Designing a nanobody against an S23 ribosomal protein

The target, an S23 ribosomal protein from Hyphomicrobiales, poses a problem of mixed chemistry. Its helices and loops place greasy side chains close to charged ones, so a binder has to cover nonpolar surface without stranding polar groups away from water. The binder here is a 118-residue nanobody. Every structure and outcome below is a computational prediction, and none comes from an assay.

The target sequence: MRDYRDLIVWQEAMDIAEEIYVLTRAFPREELYGITSQMRRCAVSIPANIAEGFGRAQRRTFIQFLRIAQGSLKELETHTMLCIRIGLLSQEQAAKLEPNYTKLGKRLVSFVRSLDQDGARA

The starting nanobody: QLQLVESGGGLVQAGGSLRLSCTASGSAWSMGWFRQGPGKEREFVASINLFFGDTYYADSVKGRFTISRDNAKNTLYLQMNSLKSEDTAVYYCAAKYDVSLGYDYDHWGKGTRVTVSS

Folding the sequences together gives this model.
Amino acid sequence: MRDYRDLIVWQEAMDIAEEIYVLTRAFPREELYGITSQMRRCAVSIPANIAEGFGRAQRRTFIQFLRIAQGSLKELETHTMLCIRIGLLSQEQAAKLEPNYTKLGKRLVSFVRSLDQDGARA
Amino acid sequence: QLQLVESGGGLVQAGGSLRLSCTASGSAWSMGWFRQGPGKEREFVASINLFFGDTYYADSVKGRFTISRDNAKNTLYLQMNSLKSEDTAVYYCAAKYDVSLGYDYDHWGKGTRVTVSS
Repeated sequence: MRDYRDLIVWQEAMDIAEEIYVLTRAFPREELYGITSQMRRCAVSIPANIAEGFGRAQRRTFIQFLRIAQGSLKELETHTMLCIRIGLLSQEQAAKLEPNYTKLGKRLVSFVRSLDQDGARA
Repeated sequence: QLQLVESGGGLVQAGGSLRLSCTASGSAWSMGWFRQGPGKEREFVASINLFFGDTYYADSVKGRFTISRDNAKNTLYLQMNSLKSEDTAVYYCAAKYDVSLGYDYDHWGKGTRVTVSS
């Protein structure tokens, strides 16, 4: 596994980003440079920071980029909740996203923990 | 699905040496050796992080055992020197395939038996 594309966390982050692009295509055109742009930016930031952390190939630096990815996921969650409140997403659409956000969040926490604790379990 | 195949076990006199091999069908995040002696629980022996290169050893084998790898062959080695009767065990190769799924070893070989005669 010497390719970030083999990481399940990266693959799942890419799937979420793709879903955000699909869903936001239906947003009104006046949002193109508003919430559509903001949601897409934070969604793509997640897999991008996973890949960049991998590319730096240093334990502490990798953790730093994973924490940035965690922040981007929380930003995306926040935008999704706002979109429900203002009527751009239905509760049903958000309910399909939420399990994937939760799953990705747990994987990012586990990955950071694994990088911190690798030697402690020897 | 990652598969691990151990080899190199056998009968050796105390003070002797053996080299165990574990061939992996693909890459992993880290790999290690565990052992289970008669009437004992499985215990950690040694591990290597394949991304960072860090190695770790149980106190009982430090200075006698050396873990190493050949990335081109996806093969993990355990060089066992100055063997003692208490090293008698079935030795298992184990891997952490994707640490983003968890931090426990999630793939295991079937084991290779090492017997150290006095």

Residues are numbered sequentially along each chain, with no antibody numbering scheme. Each variant is made from the best design so far, the current lead, and compared with it.

1. Binder V99 rests against target F111 and S114, and its backbone hydrogen-bonds to S114. Is binding lost with V99P? No, predicted binding improves greatly, and this becomes the current lead. Proline keeps the F111 contact and the hydrogen bond and reaches target L7, while binder Y56 gains a bond to target R59 and binder S100 meets target R107. The ring may stiffen the loop in a shape that suits this nonpolar patch.

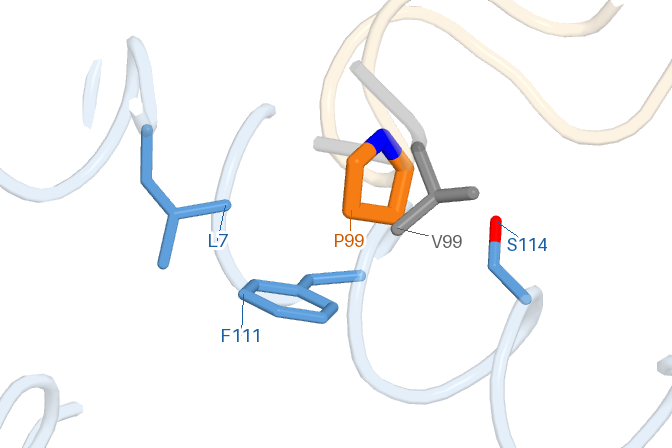
V99P beside target L7, F111 and S114, with the old side chain in gray, the new one in orange and target residues in blue. These views use one predicted model apiece and draw its polar contacts as dashes; a bond that most other predictions lack is treated as absent in the text.

2. Binder Y97 has no steady partner, while Y103 lies against target R121. What does Y97D/Y103H do to affinity? It leaves predicted affinity about the same, so the lead stands. The aspartate grazes target M1, the histidine makes no lasting contact, and binder Y56 loses its bond to target R59. The lost contacts seem to matter little.

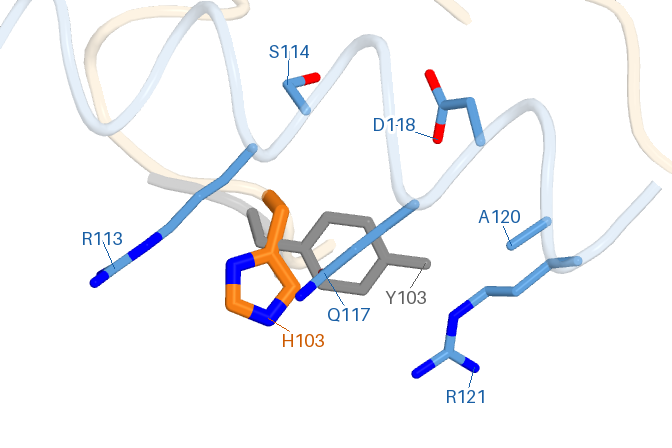
Y103H near target R113, S114, Q117 and R121.

3. Binder F51 sits against target F54, A57 and F62. What happens to affinity with F51L? It is predicted to rise, and the mutation is carried forward. Leucine keeps both aromatic partners and gives up A57, and the bond from binder Y56 to target R59 disappears. A smaller hydrophobic side chain may fit the two rings more comfortably, though the contacts alone do not explain the gain.

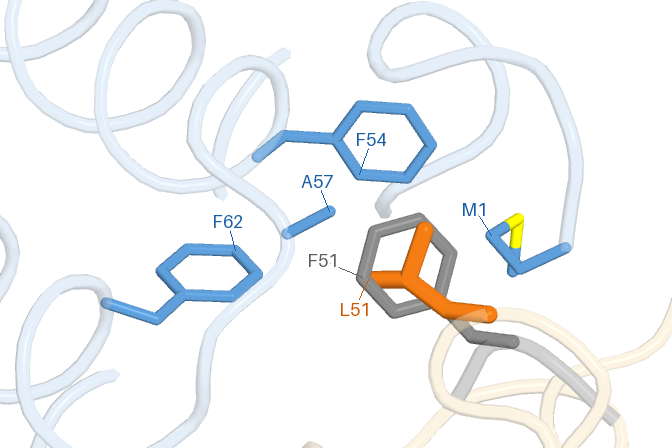
F51L near target F54, A57 and F62.

4. Binder D98 touches target I8 and hydrogen-bonds to its backbone. Is D98K an upgrade? No, it is a large predicted downgrade. The nanobody can no longer be placed reliably on the target. Aspartate can accept a hydrogen bond from a backbone amide, and the longer, positive lysine cannot, which probably removes an anchor.

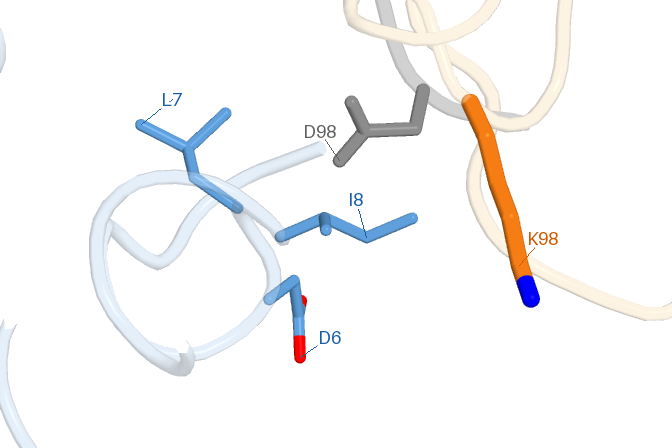
D98K near target D6, L7 and I8.

5. Binder A28 makes a backbone-to-backbone hydrogen bond with target M1. Would A28Y bind better or worse than the current lead? Worse, by prediction. That bond survives, although binder Y103 no longer lies against target Q117. The large ring finds no new partner and may be awkward to accommodate.

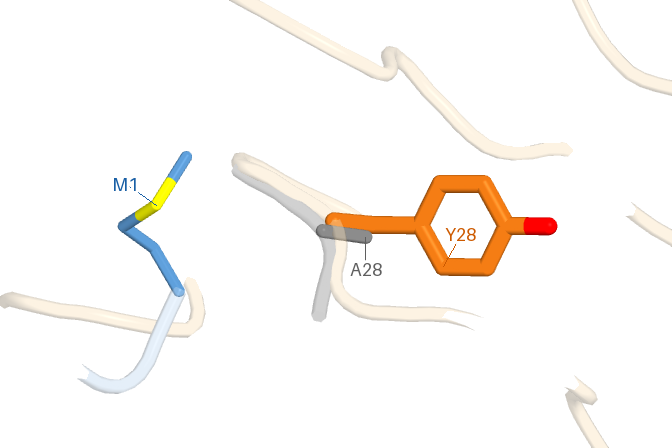
A28Y beside target M1.

6. Binder L50 only brushes target M1, whereas F52 nestles among target A57, Q58, R59 and L115. What would you expect from L50N/F52S? Expect much weaker binding. No dependable arrangement of the complex emerges. Losing the well-surrounded phenyl ring is the likelier cause, but this variant cannot separate the two mutations.

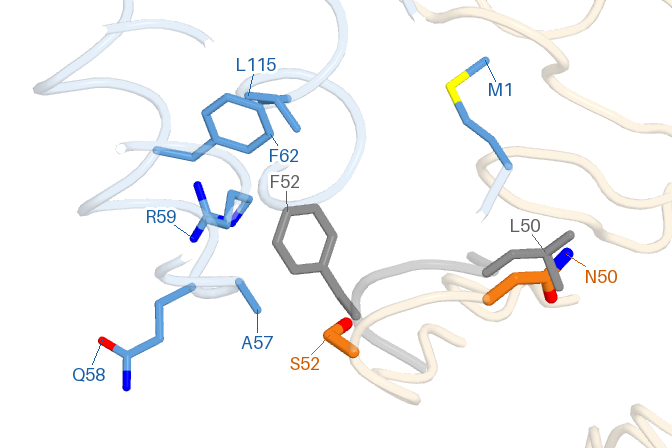
L50N/F52S near target M1, A57, Q58, R59 and L115.

7. Binder P99 lies against target L7 and F111. Is binding lost with the reversion P99V? Yes, predicted binding declines sharply. With valine restored and binder L51 still present, the binding position becomes uncertain. Both residues are small and nonpolar, which suggests that proline's backbone constraint is what counts.

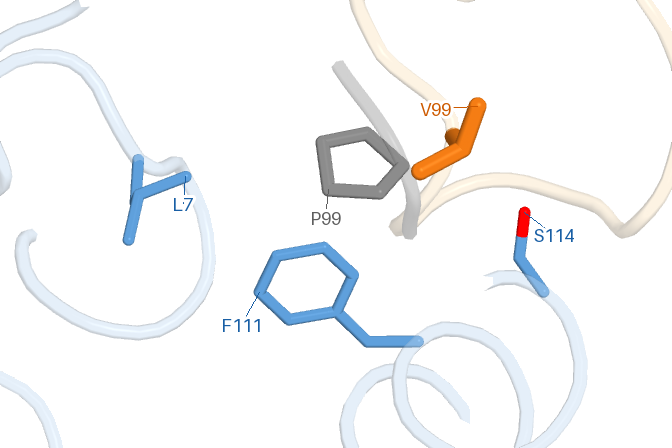
P99V near target L7, F111 and S114.

8. Binder S100 touches target R107. What does S100I do to affinity? It greatly reduces predicted affinity. The modelled complex is too uncertain to read contacts from. A bulky, branched side chain may crowd this part of the loop, or the serine hydroxyl may be missed.

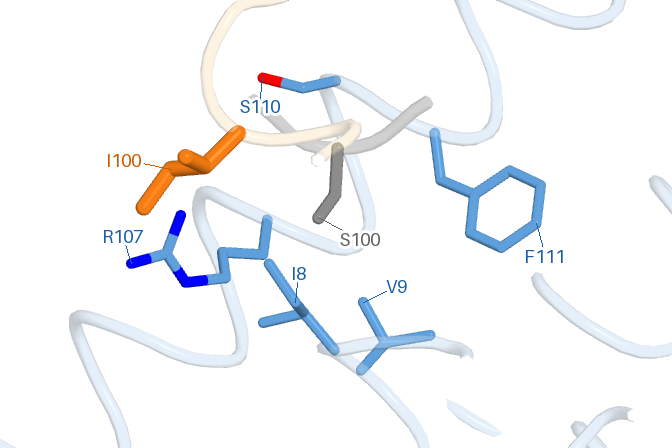
S100I, laid onto the earlier design's pose, near target I8, V9, R107 and F111.

9. Binder Y56 leans on D118, G119 and R121 in the target's tail. How does affinity respond to Y56N? It is essentially unchanged in the prediction, and the lead keeps tyrosine. Asparagine only skims target A120, so the ring's packing against the tail appears to contribute little.

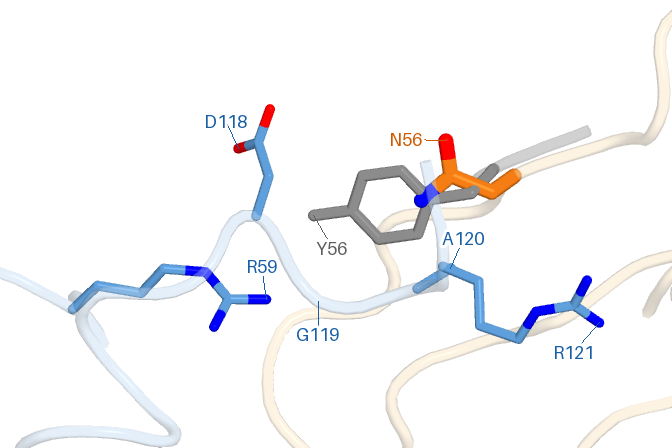
Y56N near target R59, D118, G119, A120 and R121.

10. Binder L50 has just a glancing contact with target M1. Is L50F an upgrade? No, it is more of a predicted sidegrade, and it is not kept. Phenylalanine finds no steady partner, although binder W29 picks up target L7 and binder L51 picks up target A57. Position 50 probably lies at the margin of the interface.

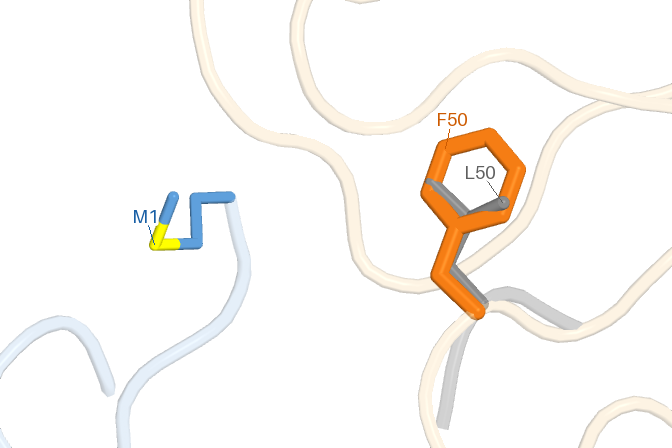
L50F beside target M1.

11. Binder A28 pairs backbones with target M1, while binder Y103 rests on target Q117 and R121 and hydrogen-bonds to their backbones. Would A28I/Y103Q bind better or worse? Neither, as predicted binding is about level, and the lead stays. Isoleucine keeps the backbone bond, and glutamine shifts to touch target R113 and bond with S114. Binder K96 and P99 also gain bonds to target S114. The new polar contacts may simply offset the old ones.

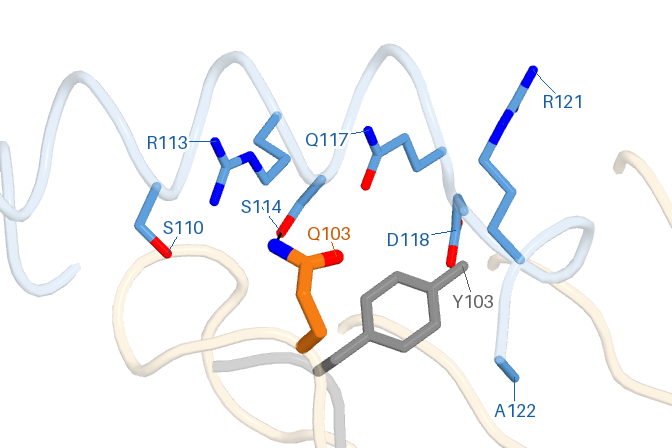
Y103Q near target R113, S114, Q117 and R121.

12. Binder Y103 still holds target Q117 and R121 in the lead. What would you expect from Y103H alone? Expect roughly unchanged binding, so the lead is retained. Histidine touches target R113 and Q117 and hydrogen-bonds to the latter. This position seems able to trade partners at little cost.

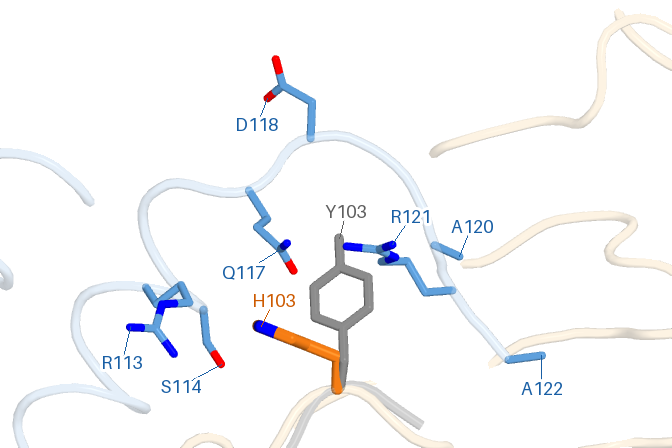
Y103H among target R113, S114, Q117, R121 and A122.

13. Binder F52 fits against target A57, Q58, R59 and L115. Is binding lost with F52E? Yes, predicted binding falls steeply. Glutamate merely grazes A57, and the salt bridge from binder D54 to target R59 breaks. Binder L51 also loses target F54, and binder P99 loses target L7. Despite the nearby arginine, this spot apparently needs broad nonpolar packing more than a negative charge.

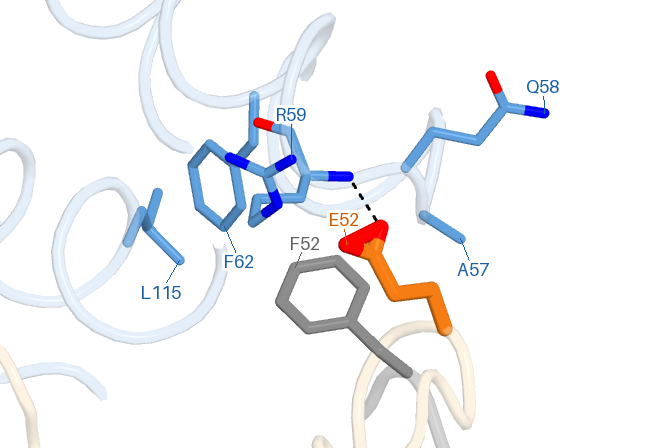
F52E near target A57, Q58, R59, F62 and L115.

14. Binder Y97 brushes target M1, and binder Y103 lies along target Q117 and R121, bonding to their backbones. What does Y97R/Y103T do to affinity? It raises predicted affinity, and both mutations enter the current lead. Arginine still only brushes M1, threonine lightly touches target Q117 and A122, and binder Y56 gains target A120. These sparse contacts do not explain the improvement, and neither mutation can be credited alone.

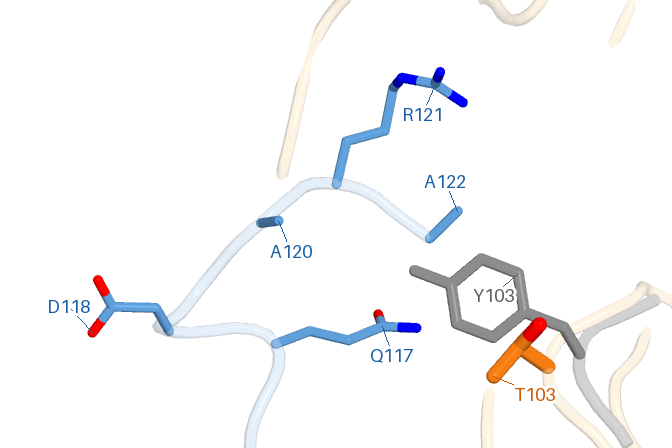
Y103T near target Q117, A120, R121 and A122.

15. Binder D98 sits against target I8 and bonds to its backbone. What happens to affinity with D98L? It drops a long way in the prediction. Leucine touches target D6 and I8 but cannot make the hydrogen bond, and binder N71 and S100 lose target R2 and R107, respectively. Together with D98K, this suggests that the aspartate's hydrogen bond matters more than filling the space.

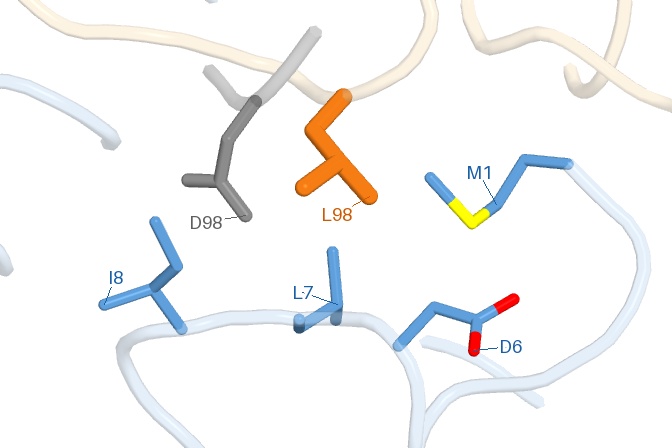
D98L near target M1, D6, L7 and I8.

16. Binder N49 only just reaches target R59. Is N49Q an upgrade? No, the computed result is a sidegrade, and the lead is unchanged. Glutamine skims target R59 and D118, and binder W29 gains target L7. The longer amide probably remains too loosely engaged to matter.

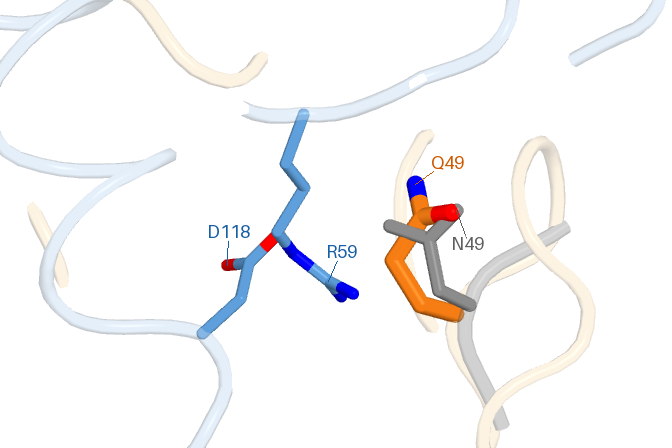
N49Q near target R59 and D118.

17. Binder P99 tucks against target L7 and F111. Would P99Y bind better or worse than the current lead? Far worse, the prediction says. The variant has no trustworthy placement on the target. Tyrosine removes the backbone constraint and adds considerable bulk, and either could disturb the loop.

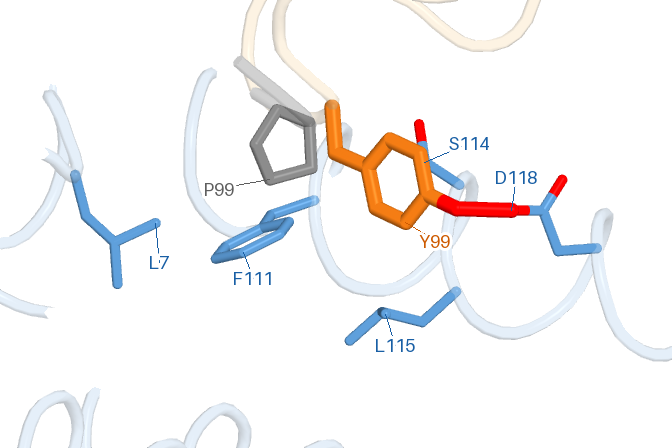
P99Y near target L7, F111, S114 and L115.

18. Binder S27 touches target D6 and hydrogen-bonds to it. What would you expect from S27R? Expect weaker binding. Arginine does form a salt bridge with D6, and binder P99 gains a backbone bond to target S114, but binder N71 loses target R2. The charge pair may not repay the cost of ordering a long side chain and displacing its water.

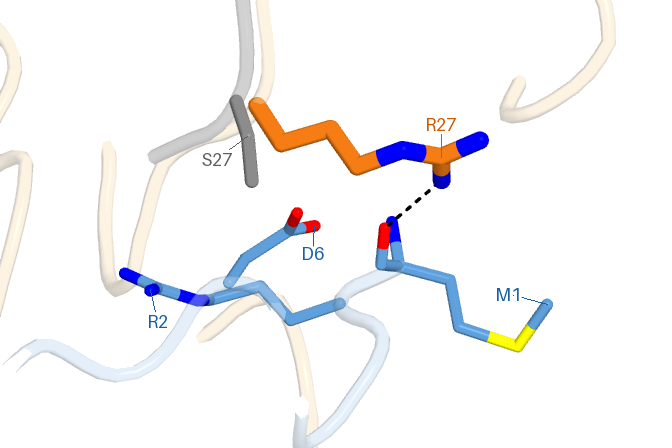
S27R near target M1, R2 and D6.

19. Binder P99 still contacts target L7 and F111 now that the lead carries R97 and T103. Is binding lost with P99V in this setting? Yes, predicted binding declines heavily. Again no reliable complex emerges, which suggests that the later mutations have not relieved the need for proline.

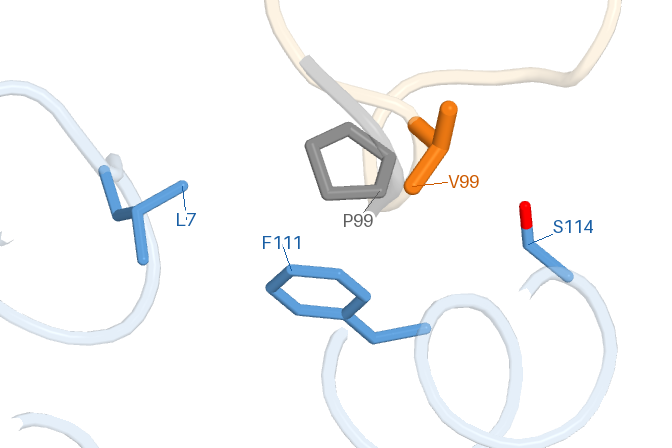
P99V beside target L7, F111 and S114.

The best design overall is variant 14, which carries F51L/Y97R/V99P/Y103T. It is predicted to bind far better than the starting nanobody, with moderate confidence in the modelled interface.

Its sequence: QLQLVESGGGLVQAGGSLRLSCTASGSAWSMGWFRQGPGKEREFVASINLLFGDTYYADSVKGRFTISRDNAKNTLYLQMNSLKSEDTAVYYCAAKRDPSLGTDYDHWGKGTRVTVSS

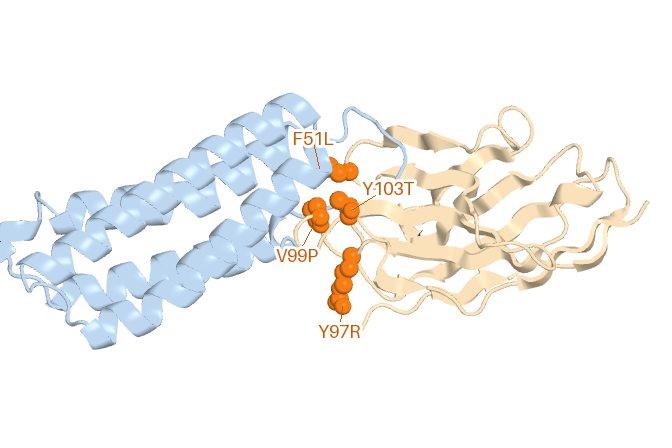
The whole final complex, with the target in pale blue, the binder in pale orange and side chains that differ from the start as orange spheres.

So what does this target want? The predictions favor a particular loop at binder positions 98 to 100: aspartate to hydrogen-bond with the backbone of target I8, proline against target L7 and F111, and a small serine beside target R107. They also favor nonpolar packing at binder 51 and 52, with leucine against target F54 and F62 and phenylalanine against target A57, Q58, R59 and L115. Binder W29 covers target M1, F111 and L115, and binder D54 pairs with target R59, although no variant tests either position.

The margins appear more forgiving. Binder positions 49, 50, 56 and 103 each accept a single substitution with little predicted change, and arginine at 97 with threonine at 103 is favored as a pair. The predictions argue strongly against lysine or leucine at binder 98, valine or tyrosine at 99, isoleucine at 100 and glutamate at 52. They also disfavor arginine at 27 and tyrosine at 28, beside the target's N-terminus, even when the larger side chain brings a salt bridge.